The target is the nitrogenase-stabilizing/protective protein NifW of Rhodospirillum centenum: MRLIDTLMRLSAAEEFFEVLAVPYDPAVLRVARLHILRRMGERLSGTDLAALPDGAVRALARSALEAAYAEFTRTRPIDARVFQVLKTARHPRGRSFVPLSSLRR

The starting binder is an antibody Fv: VH: QVQLVQSGAEVKKPGSSVKVSCKASGGTFLDYEIHWVRQAPGQGLEWMGGIILYFGTTDYNQRFKGRVTITADESTSTAYMELSSLRSEDTAVYYCARIDSYEYLLFAFDYWGQGTLVTVSS VL: DIVMTQTPLSLSVTPGQPASISCRSSQSLKLIFLGTQLHWYLQKPGQSPQLLIYFISKRFSGVPDRFSGSGSGTDFTLKISRVEAEDVGVYYCMQGSYRPYTFGQGTKLEIK

Modelled complex:
């Protein structure tokens, strides 16, 4: 399956970080997830990702996600403990959570 | 369970400022965004701005040209909106409203305060 | 700014009859990863607005199933299958996809 198809099927914000190998602080993601994903999408607007090979999609999407996340962590450096927490919380679910894939249509 | 209670009505002169409070109860205050929406008499709804409480990060509607300042006090679970350089067209009901992006994954206002009437007149 | 245009601006309905409200955005509201942030609110007389429908078609908690939403792209519709007296008020569509967030002008629903 192509990477763009994988990204468009993700059902939680955490999965973007996992697929693109971007570390994050769960407390930041808890409160900023929609803003981060909106900014990521804005940074990728105007690029036809479906027309690009997977390597280019990965580079652009990872860069966009890193930049979007950094807007919410400029004063909070990423910590090695955050990476350890991510491994223990590999399948988080929010209460009353609506999967992102159900919202694209 | 979630409740937003606003400060009372105010009468102001042109050129002055008003500061409206919005006290939140229920849930965890820092998990909220508090936004401000106003409604002039007989008119529709206009978004003014909001704050992501965990970060103190604010975002404003440029229509207000820097006249709006949104702040919060975690110790009292209260958000504030200050509108400066008041004009007669600022006469409106001012609502605070919540976004809880964690529970609903939406940029929608799920709970609203009761509104605060601000009247600007000579 | 994205302009949200509602039609009609006023609607008078006999109880038990259907009602339909249209909302059009000046551009597509679809976000690449977050979908279409199109929401509907009801402001009953003398009350604050309340969330009715979110994400085009999903009913907020406690909203009766006679309310439904549909649409895509720039054209959206709120339907009430059987209007009741408690449905009186002003209905607003809102887009949350792009800053600034913007509302339609409102549609006043009255009972004949």
């Amino acid at each position: 399956m192509r990477l763009i198809d994988t990204l468009m099927r993700l059902s939680a914000a955490e999965e973007f970080f996992e697929v693109l190998a971007v570390p994050y602080d769960p407390a930041v993601l808890r409160v900023a997830r929609l803003h981060i994903l909106r900014r990521m999408g804005e940074r990728l607007s105007g690029t036809d990702l479906a027309a690009l090979p997977d390597g280019a999609v990965r580079a652009l999407a990872r860069s966009a996600l890193e930049a979007a996340y950094a807007e919410f962590t400029r004063t909070r450096p990423i910590d090695a403990r955050v990476f350890q927490v991510l491994k223990t919380a590999r399948h988080p679910r929010g209460r009353s959570f609506v999967p992102l894939s159900s919202l694209r249509r | 369970q979630v409740q937003l209670v606003q400060s009372g009505a105010e009468v102001k002169k042109p050129g002055s400022s008003v500061k409206v409070s919005c006290k939140a109860s229920g849930g965890t205050f820092l998990d909220y965004e508090i936004h401000w929406v106003r409604q002039a008499p007989g008119q529709g709804l206009e978004w003014m701005g909001g704050i992501i409480l965990y970060f103190g990060t604010t975002d404003y509607n440029q229509r207000f040209k820097g006249r709006v300042t949104i702040t919060a006090d975690e110790s009292t679970s209260t958000a504030y909106m200050e509108l400066s350089s008041l004009r007669s067209e600022d006469t409106a009901v001012y609502y605070c409203a919540r976004i809880d992006s964690y529970e609903y994954l939406l940029f929608a206002f799920d709970y609203w305060g009761q509104g605060t009437l601000v009247t600007v007149s000579s | 700014d994205i302009v949200m245009t509602q039609t009609p601006l006023s609607l008078s309905v006999t109880p038990g009859q259907p009602a339909s409200i249209s909302c059009r955005s000046s551009q597509s509201l679809k976000l690449i990863f977050l979908g279409t942030q199109l929401h509907w609110y009801l402001q009953k007389p003398g009350q604050s607005p309340q969330l009715l429908i979110y994400f085009i078609s999903k009913r907020f908690s406690g909203v009766p199933d006679r309310f439904s939403g549909s649409g895509s792209g720039t054209d959206f519709t709120l339907k009430i299958s059987r209007v009741e007296a408690e449905d009186v008020g002003v209905y607003y569509c809102m887009q949350g996809s792009y800053r600034p967030y913007t509302f339609g002008q409102g549609t006043k629903l009255e009972i004949k």

The site centers on a helical stretch of NifW bearing Arg30, Val31, Leu34, His35 and Arg38, beside a nonpolar patch formed by Met8, Phe16, Met40, Gly41 and Leu44. Antibody residues are marked VH or VL and numbered sequentially along each chain; unmarked residues belong to NifW. All structures are models, and the effects on binding are calculated from them rather than measured. Each design is compared with the parent sequence, the best one up to that point.

Design 1 carries VH Leu106Ile in CDR-H3, where the leucine only grazes Leu34. Computed binding is essentially unchanged, and the parent sequence stays. Isoleucine brushes Leu34 and Leu103, suggesting that this loose contact accommodates either isomer.

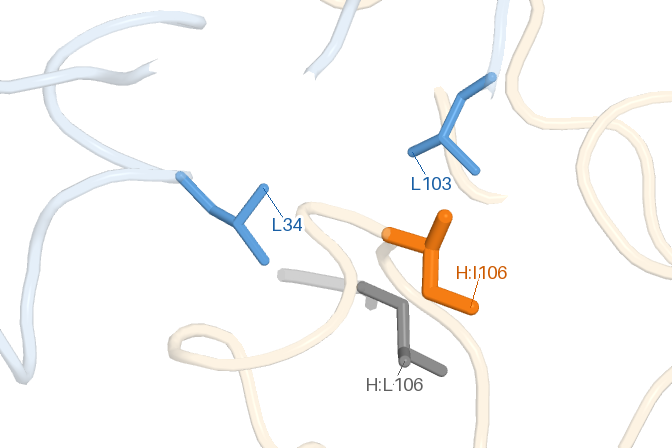
VH Leu106Ile near Leu34 and Leu103, with the old side chain gray, the new one orange and target residues blue. In every panel, a dashed line is a polar contact in that particular model; only those that persist from model to model count as bonds in the text.

Design 2 combines VH Glu33Leu in CDR-H1 with VH Ile52Tyr in CDR-H2. Both original residues lie against His35, and the glutamate hydrogen-bonds to it. The pair is predicted to weaken binding greatly and is dropped. The complex cannot be modelled reliably, so a lost hydrogen bond and crowding by tyrosine are only possible explanations.

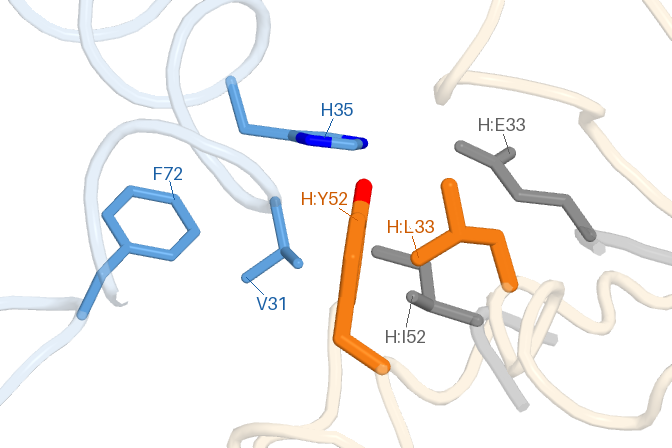
VH Glu33Leu and VH Ile52Tyr with Val31, His35 and Phe72.

In design 3, VH Asp31Trp replaces a salt-bridge partner of Arg30, and VH Ile52Gln alters a contact with His35. Computed binding holds level, and neither change is kept. Tryptophan rests against Arg30, Leu86 and Ala89, while glutamine just reaches Val31. The added packing may offset the lost interactions.

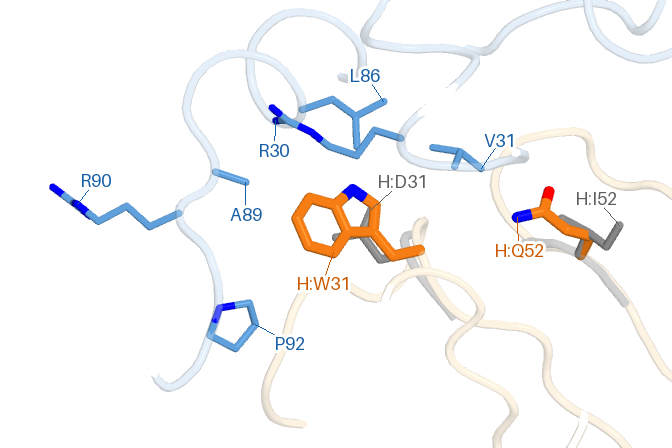
VH Asp31Trp and VH Ile52Gln near Arg30, Val31, Leu86 and Ala89, with the old binder superposed on the new pose.

Design 4 pairs VH Tyr102Thr in CDR-H3 with VL Arg99Glu in CDR-L3. The tyrosine touches Arg30, and the arginine lies against Arg38. Computed binding goes up sharply, and this becomes the parent sequence. Threonine keeps the Arg30 contact, and glutamate forms a salt bridge with Arg38. Relief of repulsion between two arginines is a likely contributor, although neither change is tested alone.

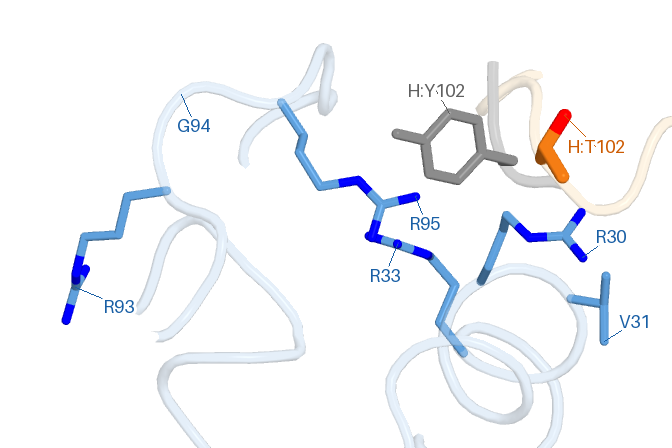
VH Tyr102Thr with Arg30, Val31, Arg33 and Arg95.

Design 5 makes VL Leu31Gly and VL Ile32Pro in CDR-L1. The leucine contacts Arg38; the isoleucine contacts Met8 and Gly41 and makes a backbone hydrogen bond to Arg104. The pair is computed to be highly unfavorable and is discarded. The binder shifts, and of these contacts only that with Met8 survives. Glycine removes a side chain and proline a backbone NH, which together may distort the loop.

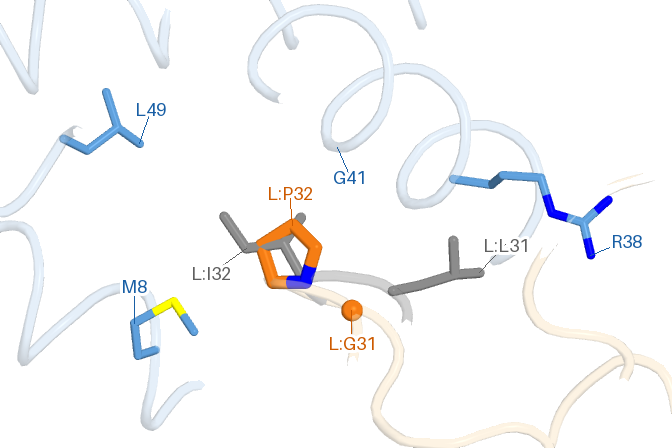
VL Leu31Gly and VL Ile32Pro with Met8, Arg38, Gly41 and Leu49.

Design 6 introduces VL Ile56Val, at a faint CDR-L2 contact with Arg105, and VL Glu99Leu, at the salt bridge to Arg38. The predicted effect is neutral, so the parent sequence stands. Valine makes no stable contact, and leucine only skims Arg38. The bridge thus seems dispensable, suggesting that avoiding positive charge at VL 99 matters more than supplying negative charge.

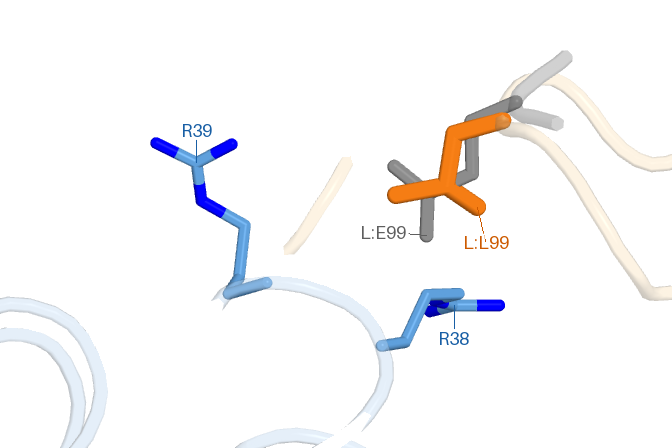
VL Glu99Leu with Arg38 and Arg39.

Design 7 replaces two aromatics through VH Tyr104Asn and VL Phe33Leu. The tyrosine lies on Phe97 and Val98, and the phenylalanine spans the nonpolar patch. The changes are predicted to diminish binding and are not retained. In a shifted pose, asparagine grazes Leu34, while leucine keeps Phe16, Met40 and Gly41 but loses Met8 and Leu44. Reduced nonpolar coverage at either position could be responsible.

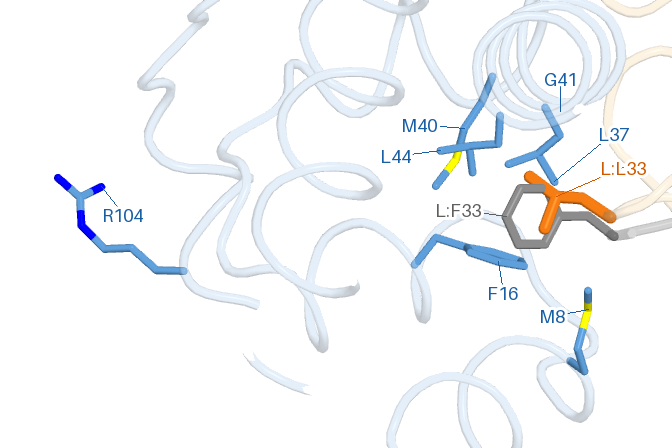
VL Phe33Leu with Met8, Phe16, Met40, Gly41 and Leu44.

Design 8 carries VH Ser101Met, at a CDR-H3 contact with Val31. Computed binding scarcely moves, and serine stays. Methionine extends to Leu34 and His35 as well, but VH Tyr104 leaves Phe97 and Val98, so gains and losses may cancel.

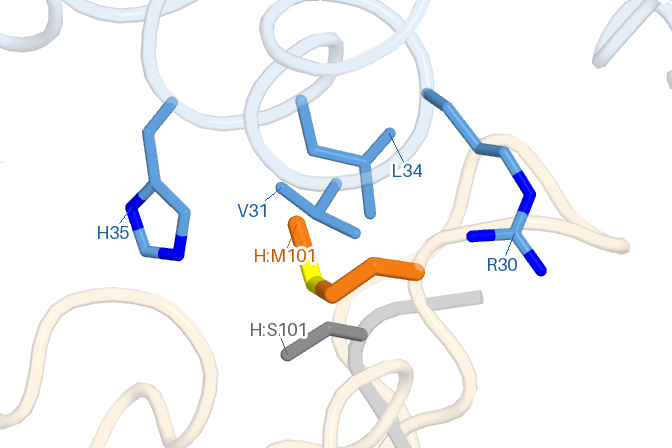
VH Ser101Met with Arg30, Val31, Leu34 and His35.

Design 9 joins VL Ile56Gln, at the faint Arg105 contact, to VL Gly96Glu, where the CDR-L3 backbone hydrogen-bonds to Arg38. Computed binding goes down, and both are dropped. Glutamine finds no steady partner, and glutamate keeps the backbone bond without adding a salt bridge. The binder moves, and VH Phe107 loses Arg38. There may be little room for a side chain at VL 96, though the glutamine could also contribute.

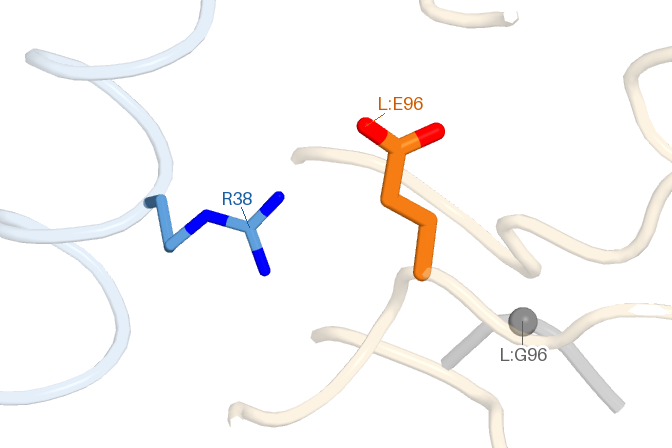
VL Gly96Glu with Arg38.

Design 10 makes VH Leu106Met, at a leucine that now rests against Leu34. The change is predicted to strengthen binding slightly and enters the parent sequence. Methionine contacts Leu103 instead; its longer, flexible side chain may fit here a little better than leucine or isoleucine.

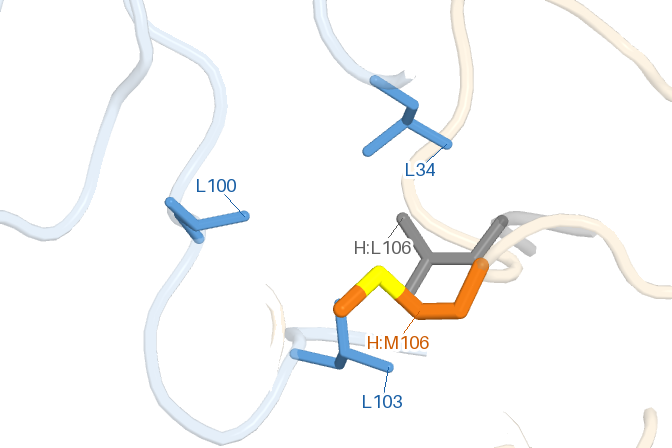
VH Leu106Met with Leu34, Leu100 and Leu103.

Design 11 combines VL Phe33Met, on the nonpolar patch, with VL Leu34Asp, where the leucine meets the target's Leu34, Leu37 and Arg38. Computed binding goes down steeply, and the pair is set aside. The pose changes, and methionine gains Leu37 but misses Met8 and Leu44. Aspartate forms a salt bridge with Arg38, which apparently cannot repay the lost hydrophobic packing.

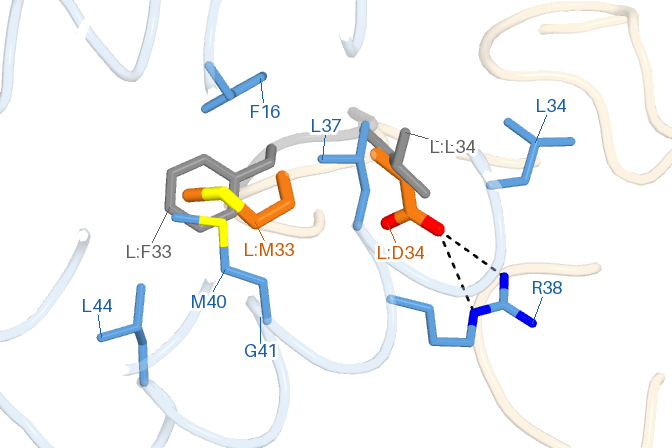
VL Phe33Met and VL Leu34Asp near Phe16, Leu37, Arg38 and Met40, with the old binder superposed on the new pose.

Design 12 revisits VH Asp31Trp, at the Arg30 salt bridge, alongside the reversion VH Met106Leu, at the Leu103 contact. The combination is computed to be neutral and is not adopted. Leucine still touches Leu103, and tryptophan spreads over Arg30, Val31, Leu86 and Ala89 through Pro92. This broad contact may merely compensate for giving up the salt bridge and the methionine.

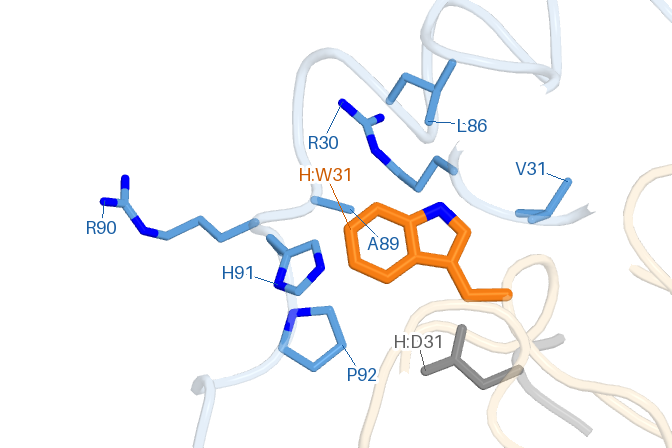
VH Asp31Trp with Arg30, Val31, Leu86 and Ala89 through Pro92.

Design 13 carries VH Phe55Val in CDR-H2 and VL Tyr54Trp in the framework. The phenylalanine contacts Val28, Val31, Ala32 and Phe72, whereas the tyrosine hardly reaches Leu103. The pair is predicted to boost binding and is carried forward. In the shifted pose, valine keeps Val28 and makes a backbone hydrogen bond to Thr75, while VH Ile52 and VH Thr57 take up Phe72. The smaller residue may let CDR-H2 settle differently; tryptophan has no stable target contact but could act indirectly.

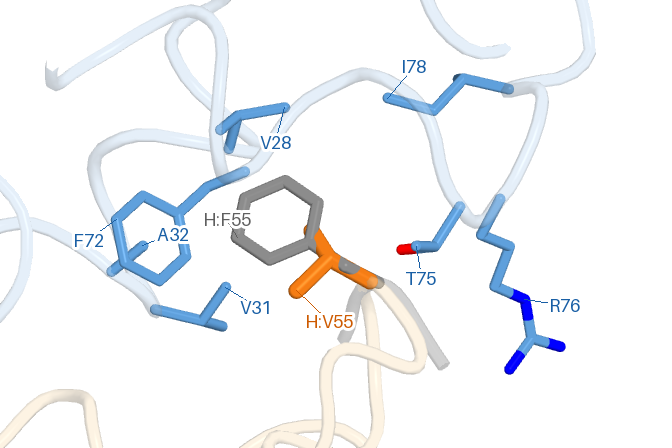
VH Phe55Val with Val28, Val31, Ala32, Phe72 and Thr75.

Design 14 introduces VH Phe107His and VL Thr36Leu. The CDR-H3 phenylalanine covers Leu34, His35 and Arg38, while the CDR-L1 threonine has no persistent contact in the parent sequence. The changes are predicted to weaken binding markedly and are discarded. The binder shifts, and the leucine's backbone hydrogen-bonds to that of Leu103, but histidine loses Arg38. A smaller, more polar ring may cover this helix less well, although its effect is not isolated.

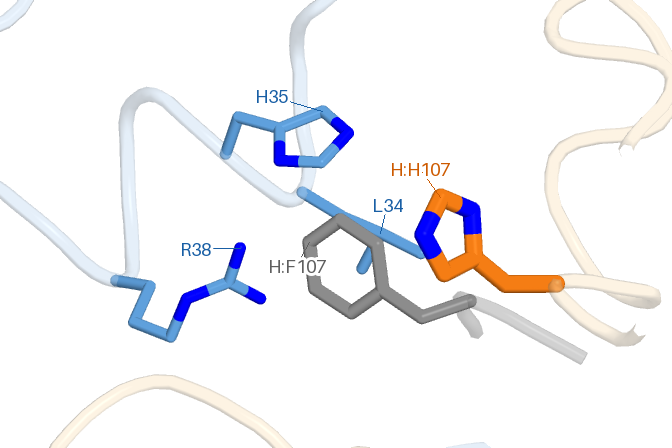
VH Phe107His with Leu34, His35 and Arg38.

Design 15 pairs VH Met106Ile with VL Leu34Met. Both original residues now touch the target's Leu34 and Phe97, and the VL leucine also meets Leu37 and Arg38. The design is computed to be strongly unfavorable and is not kept. Isoleucine only brushes Leu34, and the new methionine retains just Arg38. Since isoleucine is tolerated in design 1, the VL change is the likelier cause, though the surroundings now differ.

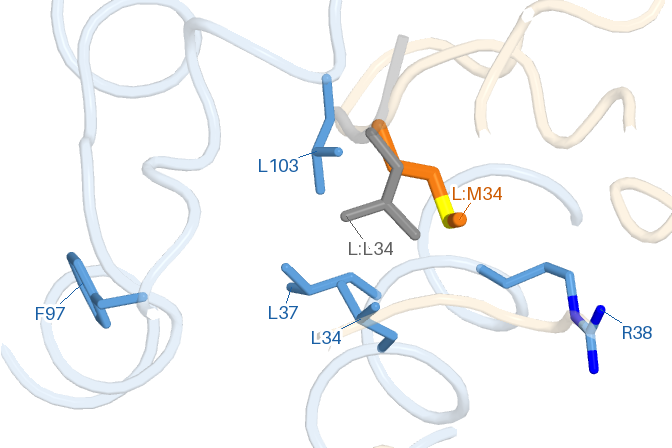
VL Leu34Met with the target's Leu34, Leu37, Arg38, Phe97 and Leu103.

The best sequence overall is that of design 13: VH: QVQLVQSGAEVKKPGSSVKVSCKASGGTFLDYEIHWVRQAPGQGLEWMGGIILYVGTTDYNQRFKGRVTITADESTSTAYMELSSLRSEDTAVYYCARIDSTEYLMFAFDYWGQGTLVTVSS VL: DIVMTQTPLSLSVTPGQPASISCRSSQSLKLIFLGTQLHWYLQKPGQSPQLLIWFISKRFSGVPDRFSGSGSGTDFTLKISRVEAEDVGVYYCMQGSYEPYTFGQGTKLEIK

It differs from the start by VH Phe55Val, VH Tyr102Thr, VH Leu106Met, VL Tyr54Trp and VL Arg99Glu. Its interface is modelled with confidence, and its predicted binding is far stronger than that of the starting Fv.

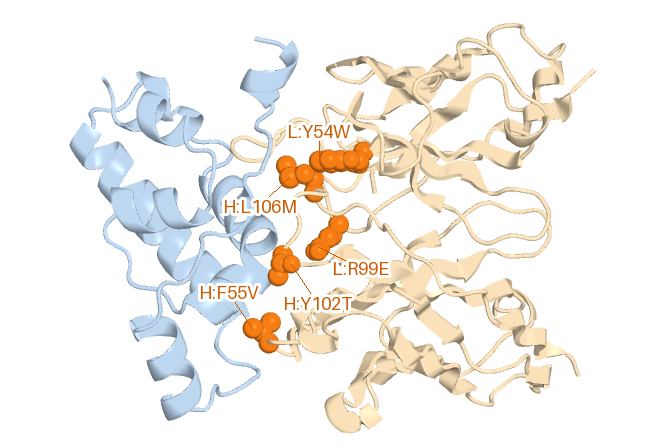
The final complex, with NifW pale blue, the Fv pale orange and side chains that differ from the start as orange spheres.

Against NifW, the predictions favor a hydrophobic core: VL Ile32 and VL Phe33 on the nonpolar patch, VL Leu34 against the target's Leu34 and Leu37, and aromatic VH Phe107 across the central helix, with a slight preference for methionine at VH 106. Around Arg38 they favor VL Leu31, hydrogen bonds from VL Gly96 and VL Tyr101, and an acidic or neutral residue at VL 99, where glutamate pairs with both Arg38 and Arg39 in the final model. They also favor keeping VH Glu33 at His35, and a compact VH Val55 together with VL Trp54. Larger side chains at VH 31 and VH 101 add contact without evident gain. Judging mostly from paired changes, the features to avoid are positive charge beside Arg38, glycine and proline at VL 31 and VL 32, and smaller, polar or differently shaped replacements in the core, even those that offer a salt bridge.